# Side-chain replacements in an antibody Fv directed at a PadR regulator

An arginine on a β-strand of the target, a PadR family transcriptional regulator from Oscillospiraceae, meets both chains of the starting antibody Fv. All structures and binding effects described here are predicted by computation, and none is measured.

Target: MSIKGSFKKGSLDMLVLALLTSGDKYGYEISQAIGERGSSVLRLPEGSLYPTLYRLEKDGHISSYRKQVGERRMRIYYHLEATGAEKLTELIEEYNAVNEAIQKILSGLGE

Starting Fv: VH: DVQLQESGPSLVKPSQTLSLTCSVTGDSITDDIWSWIRKFPGNRLEYMGFVEDGGFIFYNPSLKSRISITRDTSKNQYYLDLNSVTTEDTATYYCANDGTGYWGQGTLVTVSA VL: DIVLTQSPATLSVTPGNSVSLSCRASQSIKKHLHWYQQKSHESPRLLIKYASTLASGIPSRFSGSGSGTDFTLSINSVETEDFGMYFCQQLGSRNLTFGGGTKLEIK

In silico complex, binder last:
Amino acid sequence: MSIKGSFKKGSLDMLVLALLTSGDKYGYEISQAIGERGSSVLRLPEGSLYPTLYRLEKDGHISSYRKQVGERRMRIYYHLEATGAEKLTELIEEYNAVNEAIQKILSGLGE
Amino acid sequence: DVQLQESGPSLVKPSQTLSLTCSVTGDSITDDIWSWIRKFPGNRLEYMGFVEDGGFIFYNPSLKSRISITRDTSKNQYYLDLNSVTTEDTATYYCANDGTGYWGQGTLVTVSA
Amino acid sequence: DIVLTQSPATLSVTPGNSVSLSCRASQSIKKHLHWYQQKSHESPRLLIKYASTLASGIPSRFSGSGSGTDFTLSINSVETEDFGMYFCQQLGSRNLTFGGGTKLEIK
């Protein structure tokens, strides 16, 4: 697994949880939001979103349900649970701490 | 009116791949949730998986290593492949649309030597 | 996976009497539960959506109630056409699960 691939795998949980803080979303909507907001750097590997959603749900951080949309359509929506919000805070703190430490090391290159 | 119809072989030998087609009329399969469900002898129902908006696919974890669901939007069809079947895969297979709650007629697939 | 337990397994009733069928979920699914009827040699037919909403074309003698983990399908004044299997289905997770069914038969 490349460095870029390892970073994406470790970050996808955080990004999914973050997107759900603004309200319940269905899977395609989550995928599009990551692609749009993450530009080409964060393009999802095909099939990576499903395993992440399943794991987060299994761990109790999100829940899913089928919602009737209009008269004839159904979509699967994902909801951020309280433990998911706590997990998100933890993931953001860890990410920022690691990123800050890395940036300090890298900034020494320009000295 | 949405209508779903399963087609494929009624007899499959052990270790082979069971392949079924769901033909959909009256609506496009590019939206909503389109699923495969099977009913075992003894009336137990098992949800196998689905394809949804954007082409996202879900597989029941109990089948994950053996199942494949694909679609052809130009033919308005979606497909089930179940690899390495055994006699325990003998069941009536249904395709279904989750939004309307409509199921196809079902097709009995027997796995036997 | 969310386990749905239906009871009783078989329910014998004289036409004209009323019955209630039970479905219990292993964890809360709020109101994300459907009820299906399946008669011999037929495909399942959706009766009740989201615990309590009657599906299109279903007679008003059918009704559903409950939320969380305990759900009930009620049939007022059972008719001869109502005999068959009844399944609950949960929609509160990505992996849908079904109850084991209740067979409604003539007494």

Numbering is sequential along each chain, making this arginine target R66. Each mutant is compared with the parent sequence, the best design at that point.

## Heavy-chain D53E

Heavy-chain D53, in CDR-H2, forms a salt bridge with target R75. Once D53E is introduced, the Fv is predicted to bind neither more tightly nor more weakly. The glutamate keeps the bridge and reaches target Y28, apparently to little benefit. The parent sequence is retained.

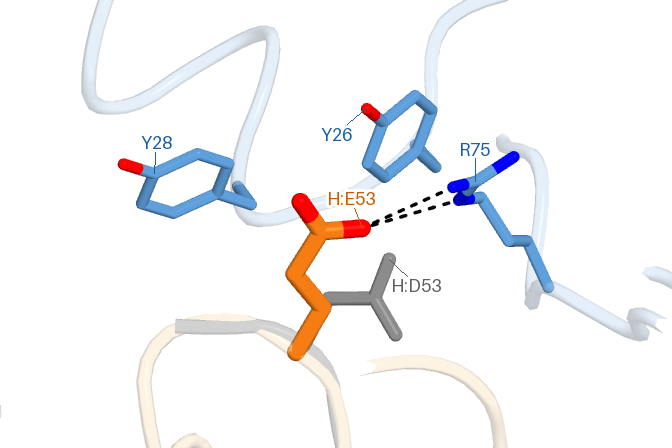
Heavy-chain D53E, with the old side chain gray, the new one orange, and target Y26, Y28 and R75 blue. In every panel, a dashed line is a polar contact in that particular model; the text goes by what most predictions agree on, which may be fewer bonds.

## Heavy-chain F56T

Heavy-chain F56, in CDR-H2, rests against target Y28, S31 and Y50. Modelling flags F56T as probably indistinguishable from the parent sequence, which is kept. Threonine holds only the target Y50 contact, suggesting that the ring's wider reach is dispensable.

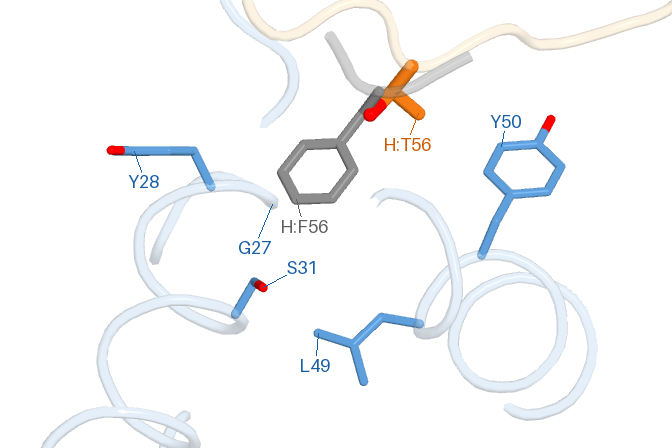
Heavy-chain F56T beside target Y28, S31 and Y50.

## Heavy-chain F56W, D98V and G99S

Heavy-chain F56 is enlarged alongside two CDR-H3 replacements: D98 pairs with target R66, and the G99 backbone hydrogen-bonds to target Q68. Predicted affinity for this mutant drops sharply, and it is discarded. No reliable bound arrangement emerges. Removing the charge partner of target R66 is a plausible cause, though either added bulk could contribute.

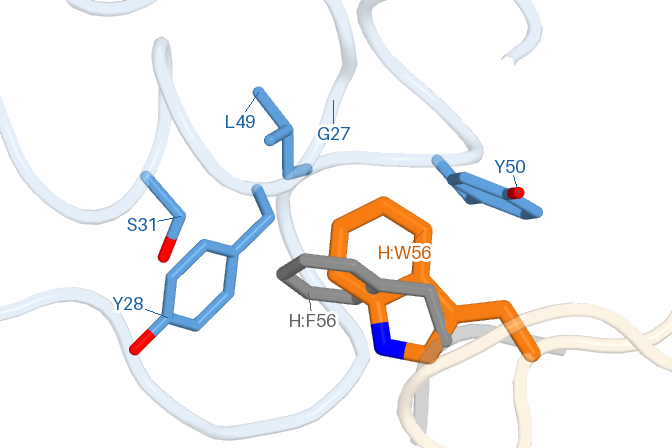
Heavy-chain F56W with target Y28, S31 and Y50.

## Heavy-chain I33S and light-chain G92R

Heavy-chain I33, in CDR-H1, lies against target R66, M74, R75 and I76, while light-chain G92, in CDR-L3, grazes target S64 and Y65. For this mutant, the computed strength of binding shrinks. Serine gives up most of the packing, whereas arginine reaches target S63, Y65 and E81. Those gains may not repay the lost hydrophobic contact, and neither replacement is kept.

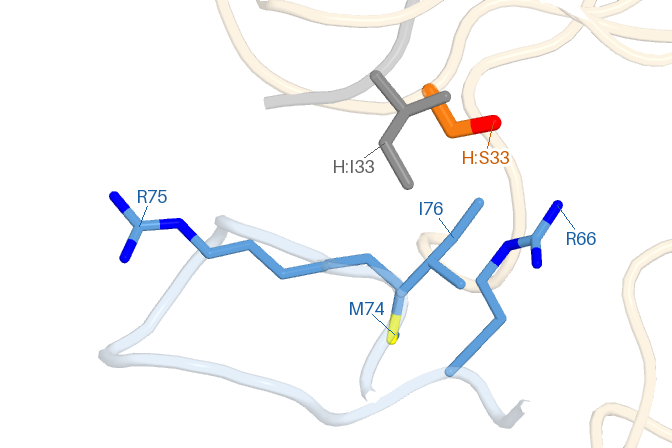
Heavy-chain I33S among target R66, M74, R75 and I76.

## Heavy-chain F58L

Heavy-chain F58, in CDR-H2, only brushes target Y50. Once F58L is made, the modelled interaction is undermined, so phenylalanine stays. Leucine makes the same marginal contact, but light-chain S93 and R94 lose their backbone hydrogen bonds to target R66. The ring may therefore help position the neighbouring CDR-L3.

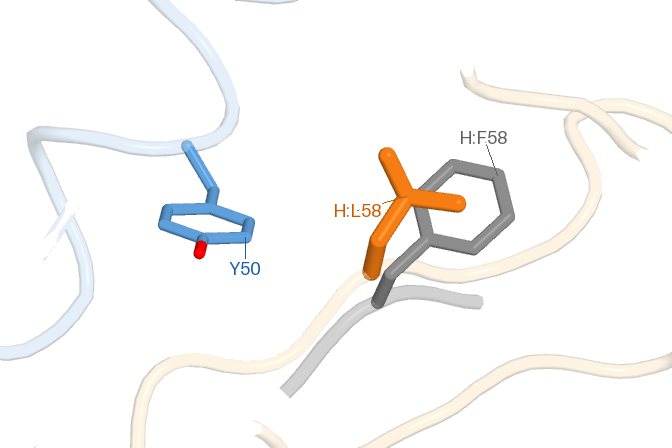
Heavy-chain F58L near target Y50.

## Light-chain G92Y, S93E and R94Y

Light-chain G92 skims target S64 and Y65, while the backbones of light-chain S93 and R94 bond to target S64 and R66. R94 also contacts target Y50 and Y78. Once these replacements are introduced, the Fv becomes a weaker predicted binder, and they are dropped.

Light-chain Y92 finds no stable partner, and Y94 meets target I76 and Y78. The bonds to target S64 disappear, as does the one between light-chain L91 and target R66, suggesting that the loop pairs less well with the strand.

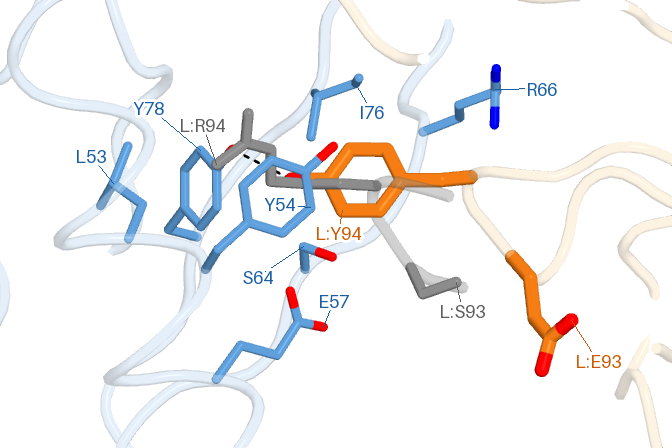
Light-chain R94Y and S93E with target S64, R66, I76 and Y78.

## Heavy-chain F50I, D53R and G99K

Heavy-chain F50, in CDR-H2, covers target I76; heavy-chain D53 and G99 engage target R75 and Q68, respectively. Predicted affinity falls steeply, leaving the parent sequence in place. The complex cannot be modelled with confidence, but two new positive charges may be repelled by this arginine-rich surface.

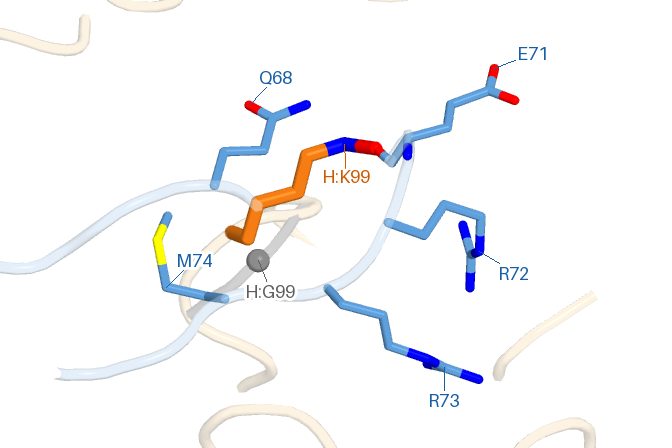
Heavy-chain G99K with target Q68, R72 and R73.

## Heavy-chain D27L

Heavy-chain D27, in CDR-H1, forms salt bridges with target R72 and R73. For the D27L mutant, the predicted strength of binding persists. Leucine makes no lasting contact, so these probably exposed ion pairs seem to contribute little. The parent sequence keeps aspartate.

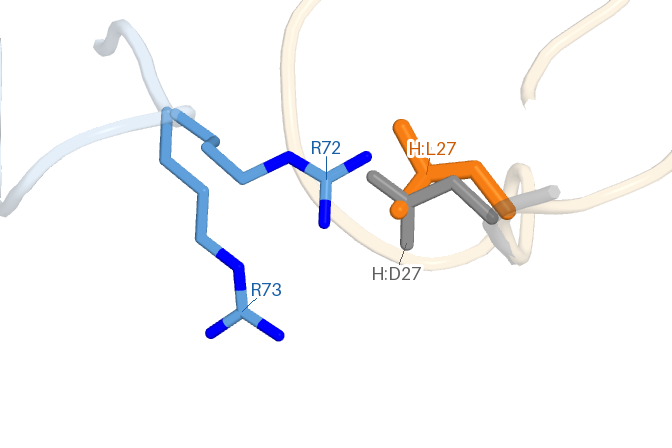
Heavy-chain D27L near target R72 and R73.

## Heavy-chain G26Y and light-chain H32F and L96W

Heavy-chain G26 (CDR-H1) lightly touches target R72, light-chain H32 (CDR-L1) leans on target Y65, and light-chain L96 (CDR-L3) lies against target R66. The computation flags this mutant as probably far looser than the parent sequence, and it is set aside. Its placement is unresolved. All three side chains grow, so crowding is a possible explanation.

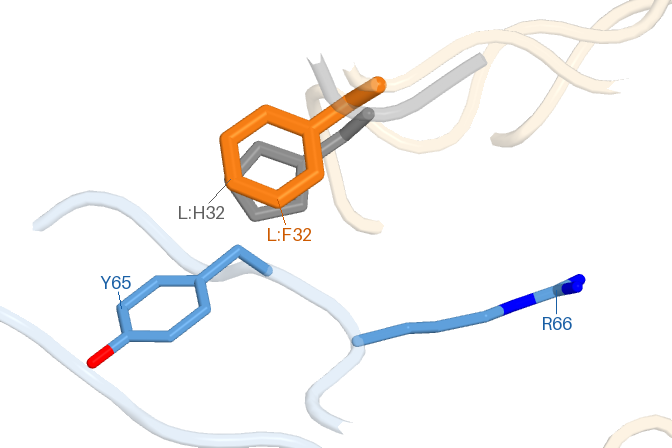
Light-chain H32F with target Y65 and R66.

## Heavy-chain D53E and G54D

Heavy-chain D53 pairs with target R75, and the adjacent G54 scarcely reaches target Y28. Once both replacements are made, the predicted interaction is strengthened, and this mutant becomes the parent sequence.

Heavy-chain E53 lies along target R75 and keeps the salt bridge, while heavy-chain D54 hydrogen-bonds to target Y50. Because D53E alone is neutral, the gain probably comes from offering the tyrosine hydroxyl an acceptor, although the two replacements may cooperate.

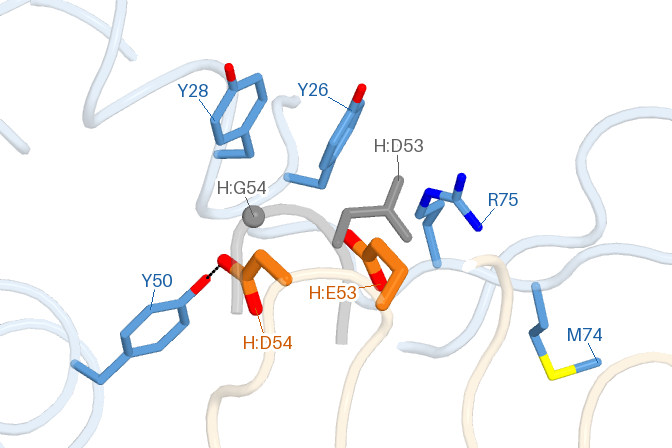
Heavy-chain D53E and G54D with target Y28, Y50 and R75.

## Heavy-chain F56L and G99K and light-chain Y50E

Heavy-chain F56 now rests on target Y50, and heavy-chain G99 bonds to target Q68. Light-chain Y50, in CDR-L2, bonds to the target backbone at R66 and Q68 and covers target Q68 and M74. With these replacements introduced, the Fv is expected to bind more weakly, and none is adopted.

Leucine preserves its contact and lysine reaches target Q68, R72 and M74, but glutamate engages nothing steadily. Losing the light-chain tyrosine may outweigh the lysine's additions.

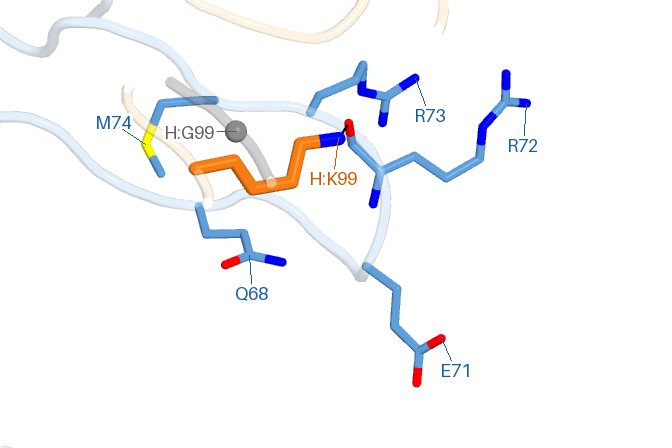
Heavy-chain G99K beside target Q68, R72 and M74.

## Heavy-chain E52D and E53D and light-chain R94P

In CDR-H2, heavy-chain E52 touches target I76 and E53 pairs with target R75. Light-chain R94 engages target Y54, E57, S64 and Y78. Predicted affinity goes down greatly, and the parent sequence stands. No dependable structure is obtained. Proline lacks an amide hydrogen and restricts the backbone, which could disrupt CDR-L3, but its effect is not isolated.

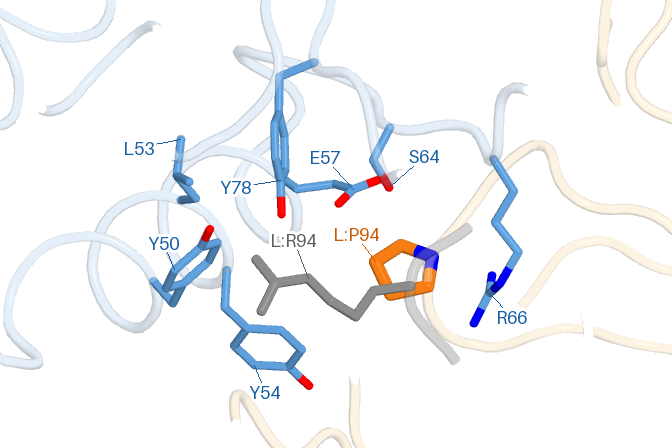
Light-chain R94P with target Y54, E57, S64 and Y78.

## Heavy-chain E53S

Heavy-chain E53 makes both packing and ionic contact with target R75. For the E53S mutant, the modelled strength of binding holds steady. Serine has no consistent partner, while heavy-chain D27 gains a bridge to target R72. The ion pair at position 53 thus appears optional, though the parent sequence retains it.

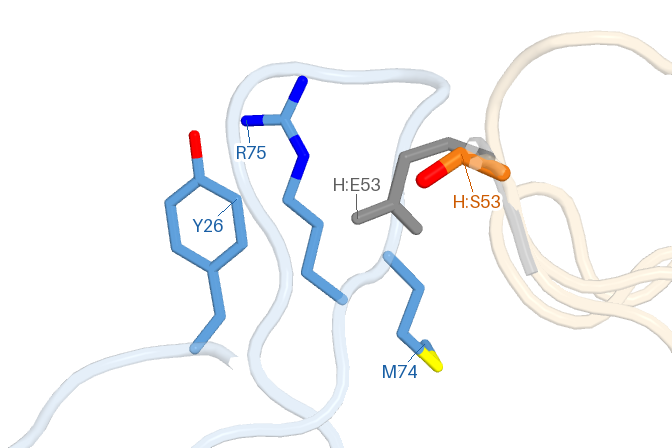
Heavy-chain E53S near target Y26, M74 and R75.

## Heavy-chain D31I and E53D and light-chain S93H

Heavy-chain D31, in CDR-H1, bridges target R73 and R75, and heavy-chain E53 also pairs with the latter. Light-chain S93 shares a backbone bond with target S64. Once these replacements are made, the computed interaction is severely undermined, and they are rejected.

Histidine adds contact with target E57, but isoleucine merely leans on target R73 and the shortened acid loses its bridge. Since E53S is tolerated, losing heavy-chain D31, or both acidic contacts together, is the likelier cause.

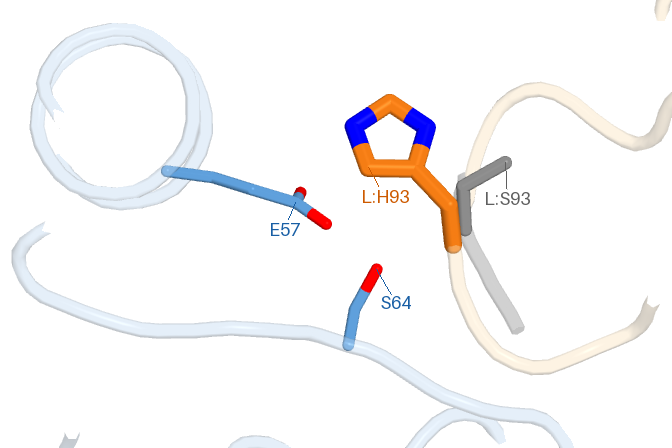
Light-chain S93H with target E57 and S64.

## Heavy-chain D98E and light-chain R94H and N95L

Heavy-chain D98 pairs with target R66. Light-chain R94 contacts target Y54, E57, S64 and Y78, while its neighbour N95 has no regular partner. Modelling flags this mutant as probably tighter, and it becomes the parent sequence.

Glutamate keeps the salt bridge and extends to target M74. Histidine settles among target L53, Y54, E57, I76 and Y78, hydrogen-bonding to E57 and Y78, and the light-chain backbone at 93 and 94 bonds to target R66. Leucine makes no steady contact. A compact polar ring may suit this recess between helix and strands, but no single replacement can be credited.

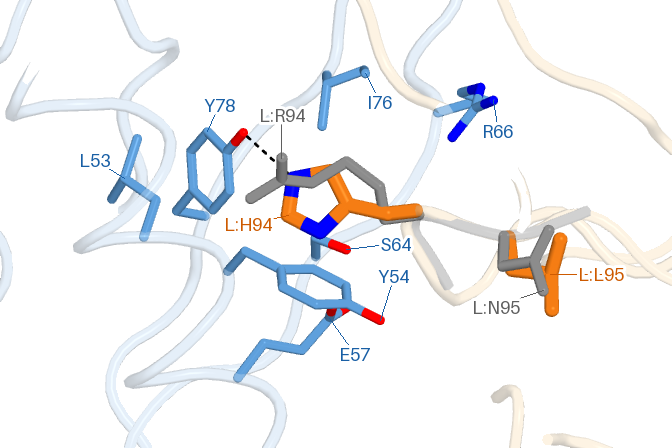
Light-chain R94H and N95L with target Y54, E57, R66 and Y78.

## Heavy-chain E52N

Heavy-chain E52 now makes only glancing contact with target Y50. Once E52N is introduced, the Fv becomes a tighter predicted binder, and the replacement is carried forward. Asparagine hydrogen-bonds to target Y50, and heavy-chain D31 regains backbone bonds to target R73 and R75. The shorter, neutral amide probably fits the tyrosine better and may ease repulsion beside heavy-chain E53 and D54.

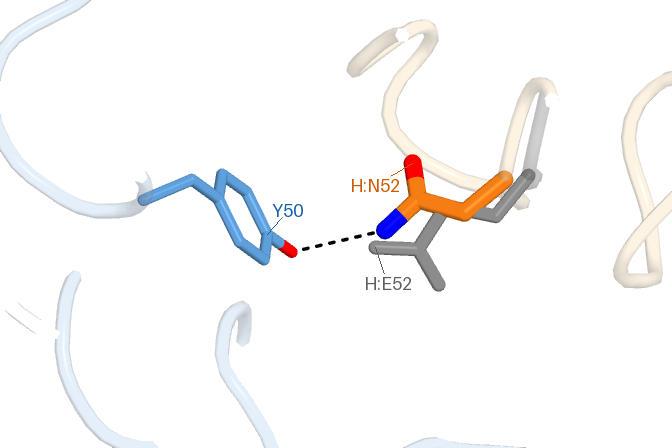
Heavy-chain E52N beside target Y50.

## Heavy-chain D54S and G99Q

Heavy-chain D54 hydrogen-bonds to target Y50, as the heavy-chain G99 backbone does to target Q68. Predicted affinity for this mutant goes down, so the parent sequence is unchanged. Glutamine reaches target E71 through M74, but heavy-chain positions 52 and 54 both lose their bonds to target Y50. That loss may explain the decline, as may strain from replacing glycine.

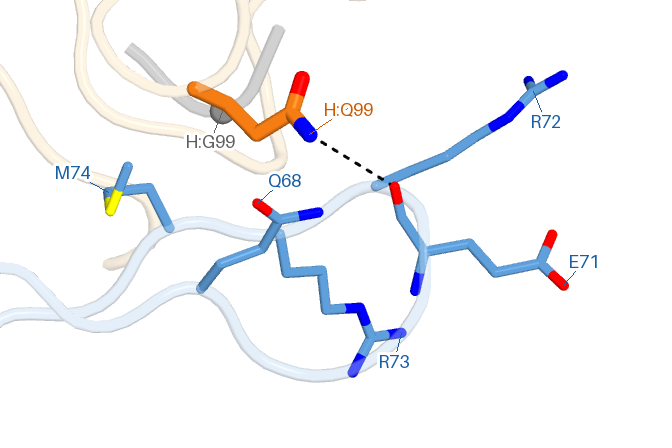
Heavy-chain G99Q with target Q68, E71, R72, R73 and M74.

## The resulting design and the target's preferences

The best design carries heavy-chain E52N, D53E, G54D and D98E with light-chain R94H and N95L. It is predicted to bind far better than the starting Fv, through a confidently modelled interface.

Final Fv: VH: DVQLQESGPSLVKPSQTLSLTCSVTGDSITDDIWSWIRKFPGNRLEYMGFVNEDGFIFYNPSLKSRISITRDTSKNQYYLDLNSVTTEDTATYYCANEGTGYWGQGTLVTVSA VL: DIVLTQSPATLSVTPGNSVSLSCRASQSIKKHLHWYQQKSHESPRLLIKYASTLASGIPSRFSGSGSGTDFTLSINSVETEDFGMYFCQQLGSHLLTFGGGTKLEIK

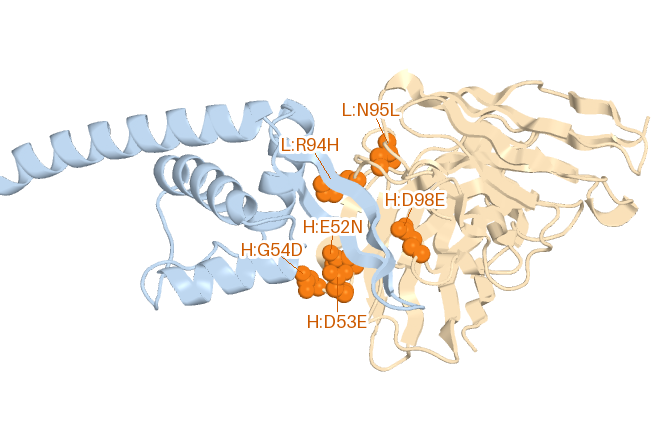
The final complex, with the target pale blue, the Fv pale orange and side chains that differ from the start as orange spheres.

The predictions favor surrounding target R66 with an acid at heavy-chain 98, leucines at light-chain 91 and 96, and a CDR-L3 backbone able to hydrogen-bond, perhaps braced by heavy-chain F58. Light-chain Y50 holds the same target strand, and light-chain H94 fits against target Y54, E57 and Y78. Target Y50 is best served by short polar partners, asparagine at heavy-chain 52 and aspartate at 54. Heavy-chain I33 and F50 provide hydrophobic cover for target I76, while heavy-chain D31 offers an acid to target R73. Heavy-chain 27, 53 and 56 tolerate the single replacements tested.

The predictions disfavor leucine at heavy-chain 58. On the less direct evidence of combined replacements, they also disfavor shrinking heavy-chain I33, removing the acids at heavy-chain 31 or 98, replacing heavy-chain G99, directing positive charge at the target's arginines, and placing proline or several large aromatic residues in CDR-L3.